User: How can a small helical binder cover a long, greasy stretch of helices with charged side chains along its edges? The target is an Abi family protein from Vibrio.

Target sequence: MAYGKPKRLSKFLPHTTFDDVFALYIFDKRLRILFLDAIERIEINVRNVMAHTLGKHDPMAYLNDSFINPKNCQDLYPSKNKWEKLQDRHQEELGRCQEECINWHRKTNREIPIWAAVEAWSLGSISKYYGLLKGGYQNEIAKT

Starting binder: QSHHVSMKAIFDVLPEVFAKLEEDDDDDEEKEKRKLIKAMMKNPELRQILIDAVRQAAREVFGV

The two are predicted to dock like this:
Amino acid sequence: MAYGKPKRLSKFLPHTTFDDVFALYIFDKRLRILFLDAIERIEINVRNVMAHTLGKHDPMAYLNDSFINPKNCQDLYPSKNKWEKLQDRHQEELGRCQEECINWHRKTNREIPIWAAVEAWSLGSISKYYGLLKGGYQNEIAKT
Amino acid sequence: QSHHVSMKAIFDVLPEVFAKLEEDDDDDEEKEKRKLIKAMMKNPELRQILIDAVRQAAREVFGV
């Protein structure tokens, strides 16, 4: 049972318990907005760092297995290795990104550079991509 | 303040968020955000972002 003196209201107000509940409801709403904003800022940073760090080496790095730790490229036929699964997911996510990928890609599919492609990928996909990289590239990204 | 957060801290917590096979297709985005918040609370640098958000919300609502 919560009661309280309103911090900015007269102590003669009879609605302190209701005011406390309403304030907590508004606080919860504001906090959710601020948390989502923080998460969004992290996502933007992650995308930008991945695109810049890998893209300066190769604008098409996400199609290039020379960035990938060989342990993730082992031939597991008929099963797909981790690199092959990631490529499938990347292409699936690119295909669903109709606004950017379709308009830009009408000329050739192989010309979607990594800084455009990262906008189509989920944060989960980007996290898996990072995990498959050779350690040198992981370190380069982490230093940023 | 996200520009001051090290990428090492971020990439240390992301695998924890996106690991496991127990994903549900019907509520993945909300579940992922809750897991990310929990993982951020375990990292002192990322936890400070959440603490700052709490302070800001408290300032806006309670005037402190």

Advisor: It has to match the shape of that nonpolar surface without burying unpaired charges. This binder lays three helices against it. All structures and binding effects here are computed, and none is measured.

User: What does the first step, I37Q/Q56K, do to the binder?

Advisor: It is predicted to be strongly deleterious, leaving no reliable pose. Ile37 in helix 2 rests on the target's Phe35 and Ile39, and Gln56 in helix 3 on its Leu34. Added polarity probably suits these greasy partners poorly, though neither mutation is tested alone.

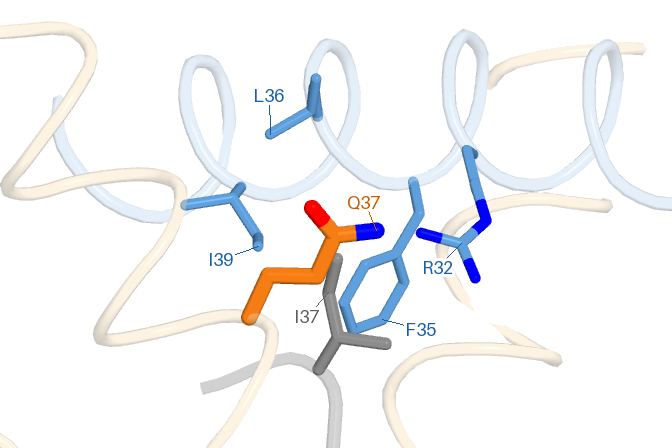
I37Q near target Phe35 and Ile39, with old side chains gray, new ones orange and target residues blue. Each close-up shows one of several predicted models, with close polar atoms joined by dashes; some don't hold up in repeat predictions, and the text doesn't count them.

User: And M7F/I37A?

Advisor: Predicted affinity decreases sharply, and the placement becomes uncertain. Met7 in helix 1 fits among target Val46, Val49, Ala142 and Thr144. A rigid ring may crowd that spot, while alanine at 37 offers less nonpolar surface.

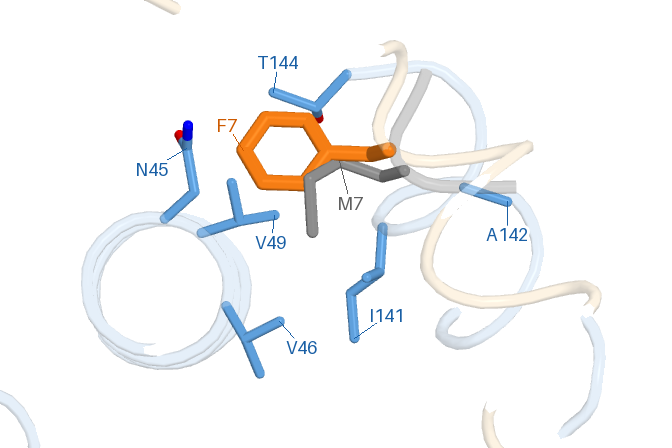
M7F, overlaid on the earlier pose, near target Val46, Val49 and Ala142.

User: What about F18M/M40E/F62M?

Advisor: The modelled interaction gets much weaker, with no dependable pose. Phe18 lies on target Leu123 and Gly124, Met40 on Ile42, and Phe62 on Ala23 and Phe27. A carboxylate against Ile42 is one plausible cost.

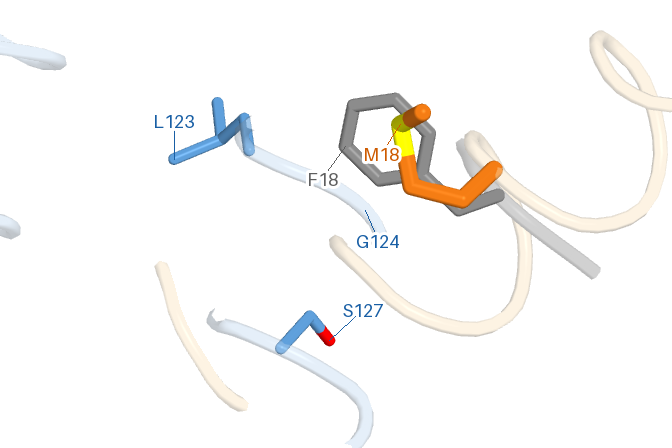
F18M beside target Leu123, Gly124 and Ser127.

User: How does L50F/A53L/A57Y fare in helix 3?

Advisor: It is predicted to bind far more weakly, without a clear placement. Leu50 and Ala53 meet target Phe35, and Ala57 sits against Phe27, Arg30 and Leu31. Three larger side chains may hold the helix off this surface.

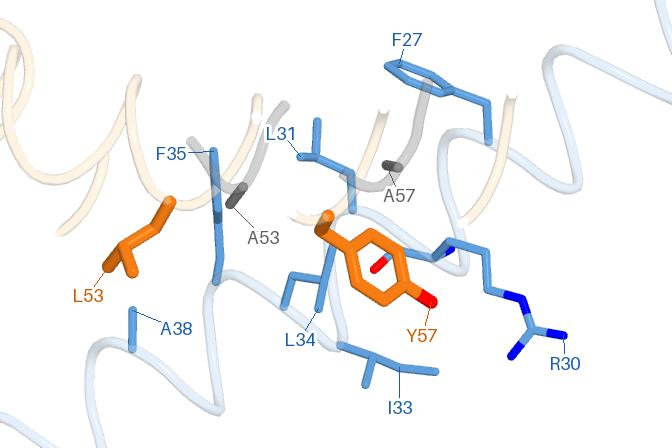
A57Y and A53L, overlaid on the earlier pose, near target Phe27, Leu31 and Phe35.

User: What happens with S2Q/V61I?

Advisor: Predicted affinity falls steeply, and no trustworthy pose emerges. Ser2, near the N-terminus, only grazes target Arg41, while Val61 nestles against Ala23, Ile26 and Phe27. The fit there may be tight, but the contacts do not explain so large a loss.

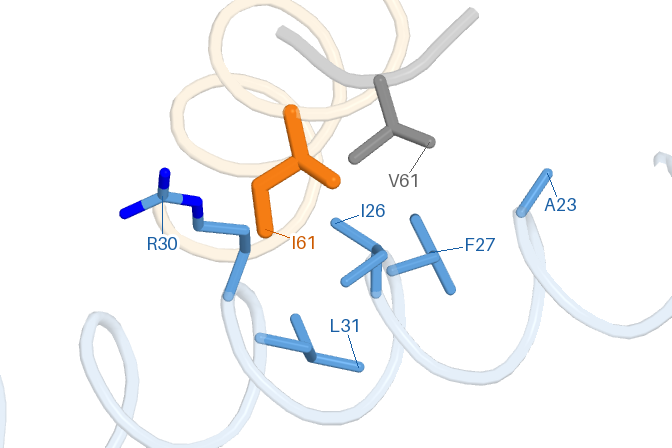
V61I, overlaid on the earlier pose, near target Ala23, Ile26 and Phe27.

User: And L50G/A53V?

Advisor: This is predicted to be highly deleterious, with the pose unresolved. Glycine removes the side chain touching target Phe35 and can loosen a helix. Valine adds branching where Ala53 approaches Leu34 and Phe35.

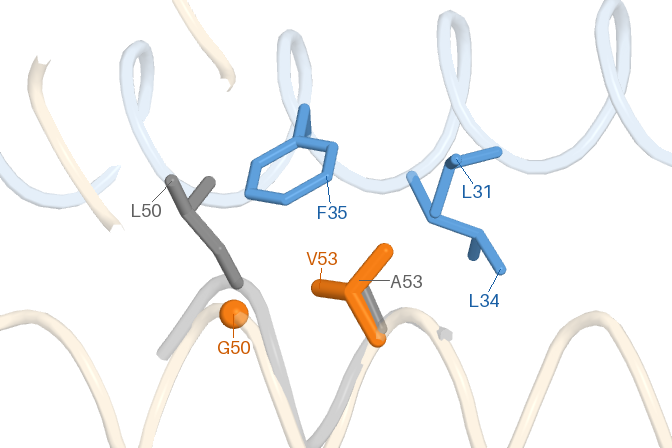
A53V and L50G beside target Leu31, Leu34 and Phe35.

User: What does F18L/L36V/I37M do?

Advisor: The modelled interaction weakens greatly, and no pose is convincing. The binder's Leu36 and Ile37 both touch target Ile39, and Phe18 touches Leu123. All three stay nonpolar, so shape may matter, though no single cause stands out.

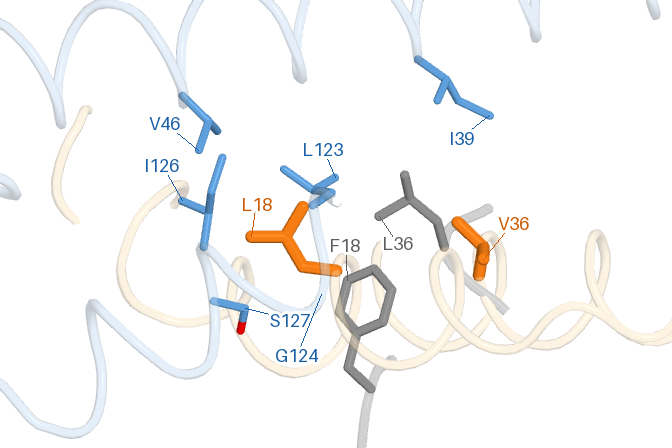
F18L and L36V, overlaid on the earlier pose, near target Ile39 and Leu123.

User: How about L14I/I37M?

Advisor: Predicted affinity again drops sharply, without a settled pose. Leu14 contacts target Leu123 and Ser127, and isoleucine branches closer to the backbone. That, or a more flexible methionine against Phe35 and Ile39, could spoil the fit.

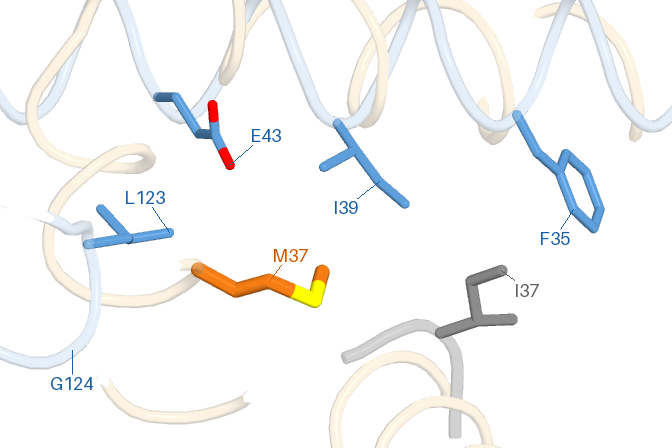
I37M, overlaid on the earlier pose, near target Phe35 and Ile39.

User: And L50D/V61A?

Advisor: The binder is predicted to bind much more weakly and cannot be placed reliably. Aspartate brings charge to the spot facing target Phe35, and alanine shortens the side chain against Ala23, Ile26 and Phe27. Both probably cost nonpolar packing.

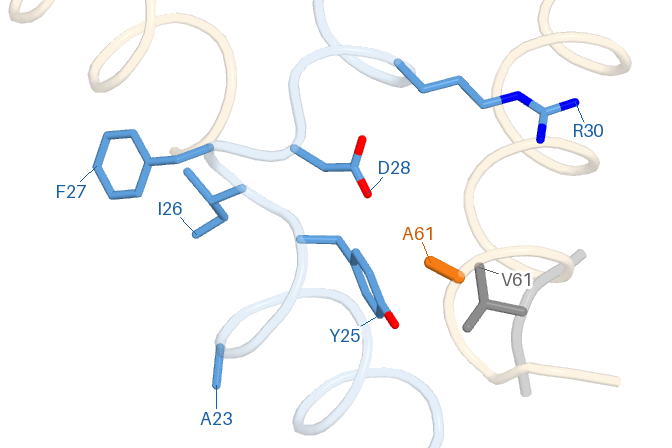
V61A beside target Ala23, Ile26 and Phe27.

User: What comes of S2K/F18M/L50K?

Advisor: It is predicted to be severely deleterious, with no credible pose, so the start remains the running best. Lysine at 2 could repel target Arg41, and lysine at 50 replaces a nonpolar partner of Phe35. The share of Met18, near Leu123, is unclear.

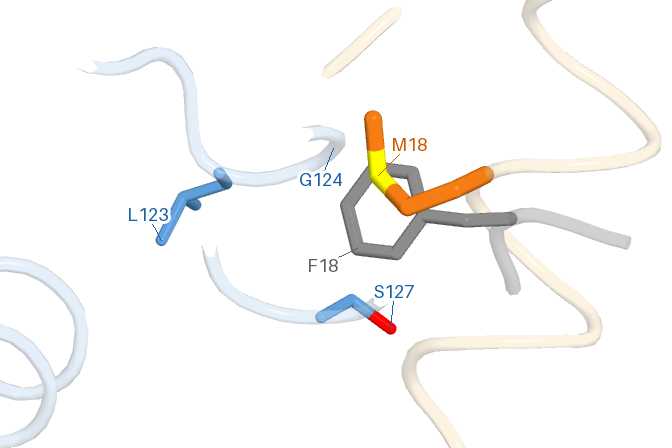
F18M near target Leu123, Gly124 and Ser127.

User: What about S2F/D27Y/I37L?

Advisor: Predicted affinity increases, and this becomes the running best. Where serine only brushed target Arg41, Phe2 lies against Arg41 and Ile42. Leu37 keeps the contacts with Phe35 and Ile39, though the binder's Val54 loses Phe35. The binder's loop position 27 has no stable contact before or after. The ring at 2 plausibly helps by covering more surface, but it is not isolated.

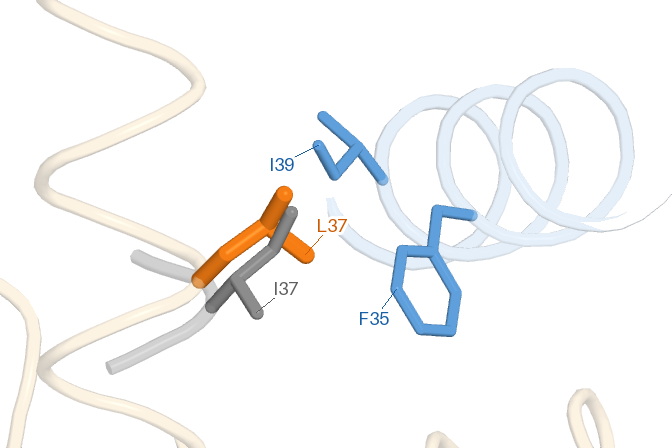
I37L beside target Phe35 and Ile39.

User: On that design, what does M7S/F11V do?

Advisor: The modelled interaction gets far weaker. Ser7 keeps target Ala142 and Thr144 but loses Asn45, Val46 and Val49. Val11 reaches Tyr130 and Ala142, giving up the contacts Phe11 makes with Val46, Met50 and Ile141. Shrinking both neighbours probably leaves this hydrophobic hollow underfilled.

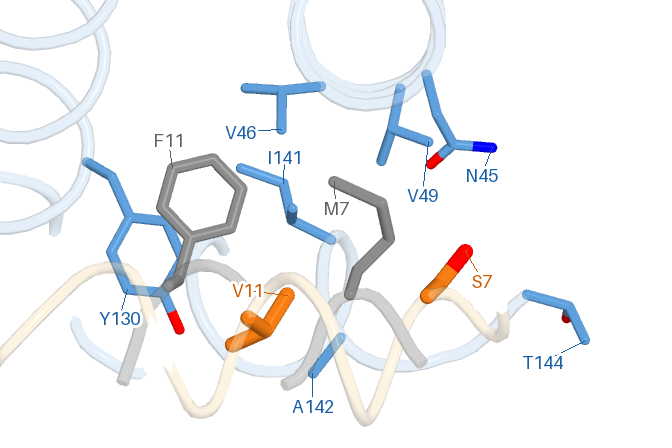
M7S and F11V among target Val46, Val49, Tyr130 and Ile141.

User: And F18D/D28S?

Advisor: This is predicted to be beneficial, and both mutations are carried forward. Phe18 touches target Leu123, Gly124 and Ser127, whereas Asp18 lies against Lys128, whose charge may suit it. The binder's Leu14 gains Val46, and its Glu32 packs against Leu123 and hydrogen-bonds to that residue's backbone. Loop position 28 makes no lasting contact either way. The ring at 18 therefore looks dispensable here.

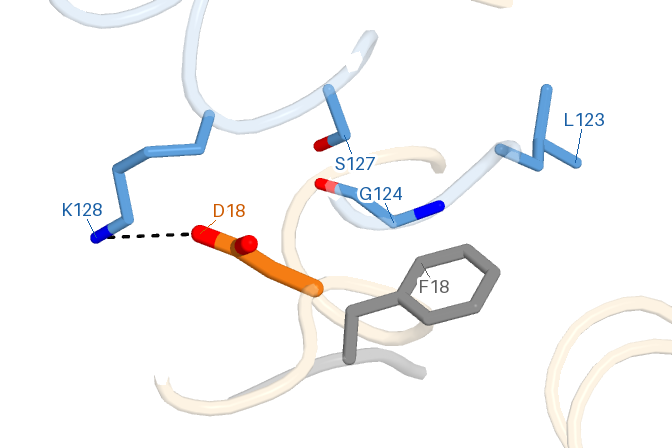
F18D near target Leu123, Ser127 and Lys128.

User: How does K8F/F11G fare?

Advisor: Predicted affinity decreases drastically, and the pose is no longer reliable. Glycine removes the ring lying among target Val46, Met50, Tyr130 and Ile141, which is the likelier cause. Lys8 bonds to target Ala142 backbone to backbone, which phenylalanine could in principle also do.

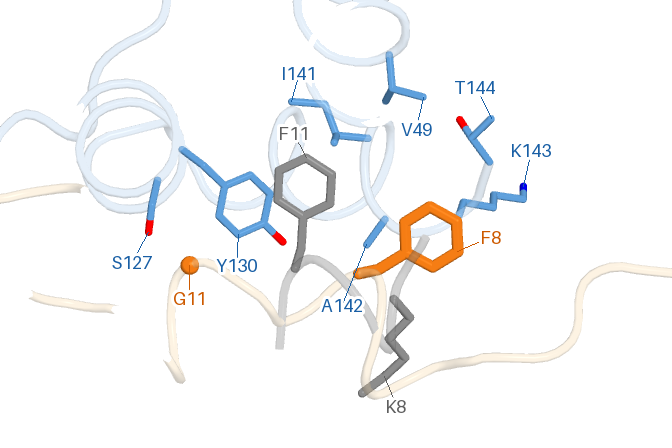
F11G and K8F, overlaid on the earlier pose, near target Tyr130, Ile141 and Ala142.

User: What about P15A/I49E/A53V?

Advisor: It is predicted to bind more weakly. Ala15 makes a backbone hydrogen bond to target Ser127, which proline only skims. Glu49 loses isoleucine's slight touch on Ala38, and Val53 keeps Leu34 and Phe35. Meanwhile the binder's Met7 loses Asn45, Ile10 loses Ile42, and Lys8 loses its bond to Ala142, suggesting that helix 1 shifts.

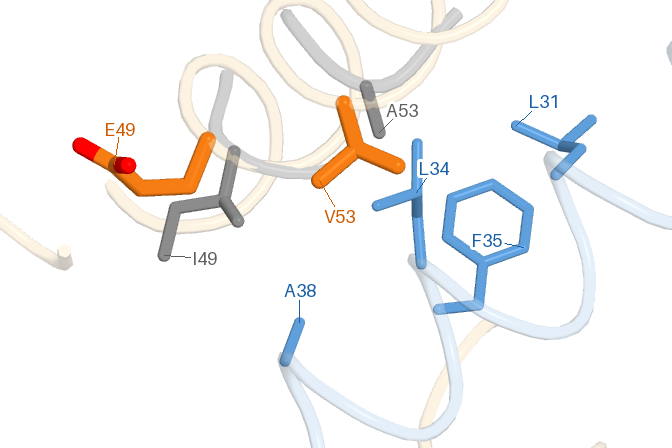
A53V and I49E near target Leu34, Phe35 and Ala38.

User: And P15L/E32A?

Advisor: The modelled interaction gets stronger, giving a new running best. Leu15 reaches target Tyr130, whereas proline only grazes Ser127. Ala32 still touches Leu123, giving up Ser122 and the hydrogen bonds to the Leu123 and Gly124 backbone, but it removes a negative charge near target Glu43. The binder's Phe11 gains Val49 as Met7 loses it, Val17 and Asp18 gain Ser127, and Ile10 loses Ile42. Added packing and less repulsion may both contribute.

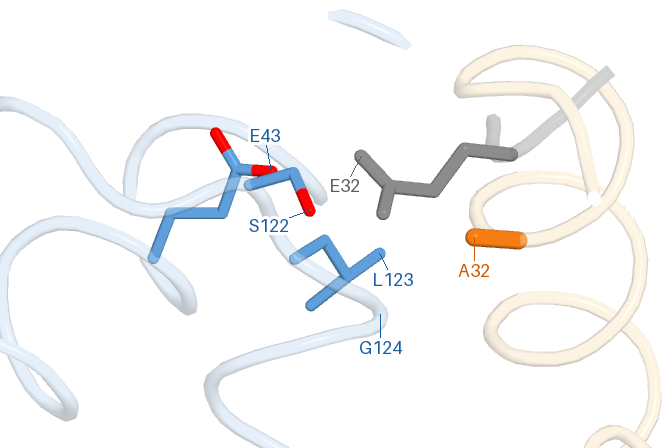
E32A near target Glu43, Ser122, Leu123 and Gly124.

User: What does Q1F/R59K/E60T do?

Advisor: It is predicted to be neutral, so the running best stays. Phe1 lies on target Arg41 and Asn45, improving on glutamine's faint touch, but Thr60 loses Glu60's salt bridge with Arg30. The binder's Phe2 also loses Ile42, and its Ala32 loses Leu123. Position 59 has no regular partner either way. Gains and losses may cancel.

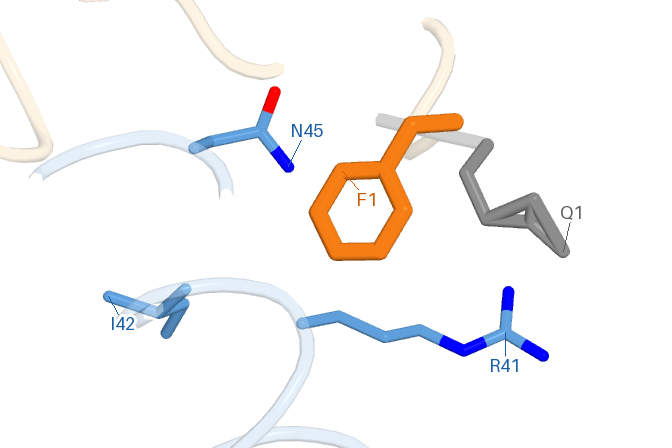
Q1F beside target Arg41, Ile42 and Asn45.

User: How about E29P/L36F?

Advisor: Predicted affinity decreases. Pro29 removes another negative charge near target Glu43, but also loses Glu29's hydrogen bond to the Leu123 backbone, and it may disturb helix 2. The binder's Phe36 keeps Leu123 while trading Ile39 for Ile42, so the ring may fit less well than leucine.

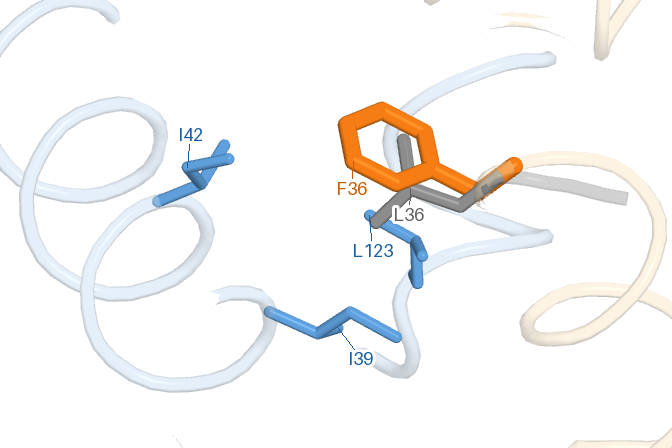
L36F among target Ile39, Ile42 and Leu123.

User: And F11Y/E22R?

Advisor: This is predicted to be deleterious. Tyr11 keeps most of phenylalanine's partners and hydrogen-bonds to the backbone of target Val46, but trades Val49 for Ala142. Burying a hydroxyl may cost more than the bond returns. Arg22 also loses Glu22's slight contact with target Lys128 and could be repelled by it.

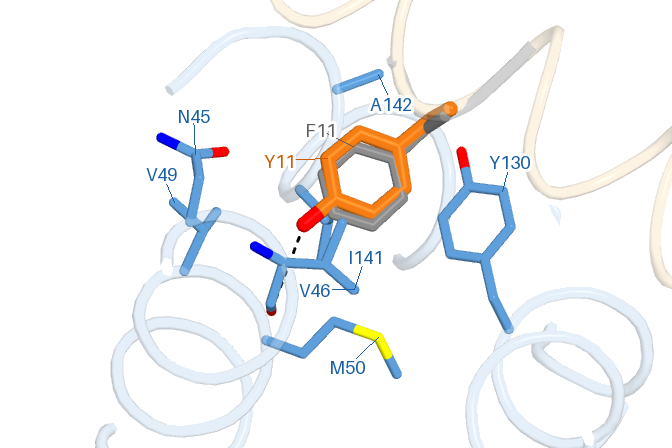
F11Y among target Val46, Val49, Met50 and Tyr130.

User: Which design is best overall?

Advisor: The one carrying S2F/P15L/F18D/D27Y/D28S/E32A/I37L. It is predicted to bind far more tightly than the start, with a confidently modelled interface. Its Tyr27, which has no stable partner when introduced, now lies against target Arg89, Gly124 and Lys128 and hydrogen-bonds to the Ser125 backbone.

Final binder: QFHHVSMKAIFDVLLEVDAKLEEDDDYSEEKAKRKLLKAMMKNPELRQILIDAVRQAAREVFGV

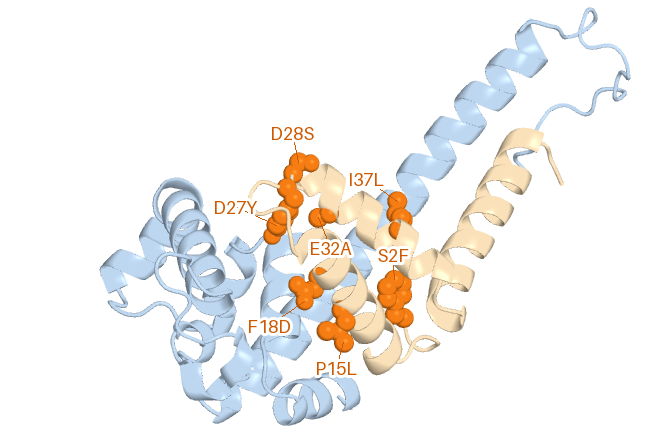
The final complex, with the target pale blue, the binder pale orange and side chains that differ from the start as orange spheres.

User: So what does this target want from a binder?

Advisor: The predictions favor broad, closely fitted nonpolar packing, although mutations always come in groups, so individual preferences are inferences. On helix 1, they favor phenylalanine at 11 among target Val46, Val49, Met50, Tyr130 and Ile141, supported by methionine at 7 and leucines at 14 and 15. On helix 2, they favor leucines at 36 and 37 against target Ile39, and methionine at 40 against Ile42. Helix 3 covers the target from Ala23 to Phe35 with leucine at 50, small alanines at 53 and 57, valine at 61 and phenylalanine at 62.

At the edges, the favored design has a ring at 2 on target Arg41 and Ile42, tyrosine at 27 and aspartate at 18 by Lys128, and alanine at 32, where glutamate sits close to Glu43. The predictions argue against shrinking position 11 or adding a hydroxyl there, enlarging the helix 3 alanines, and putting charge against target Phe35 or Ile42.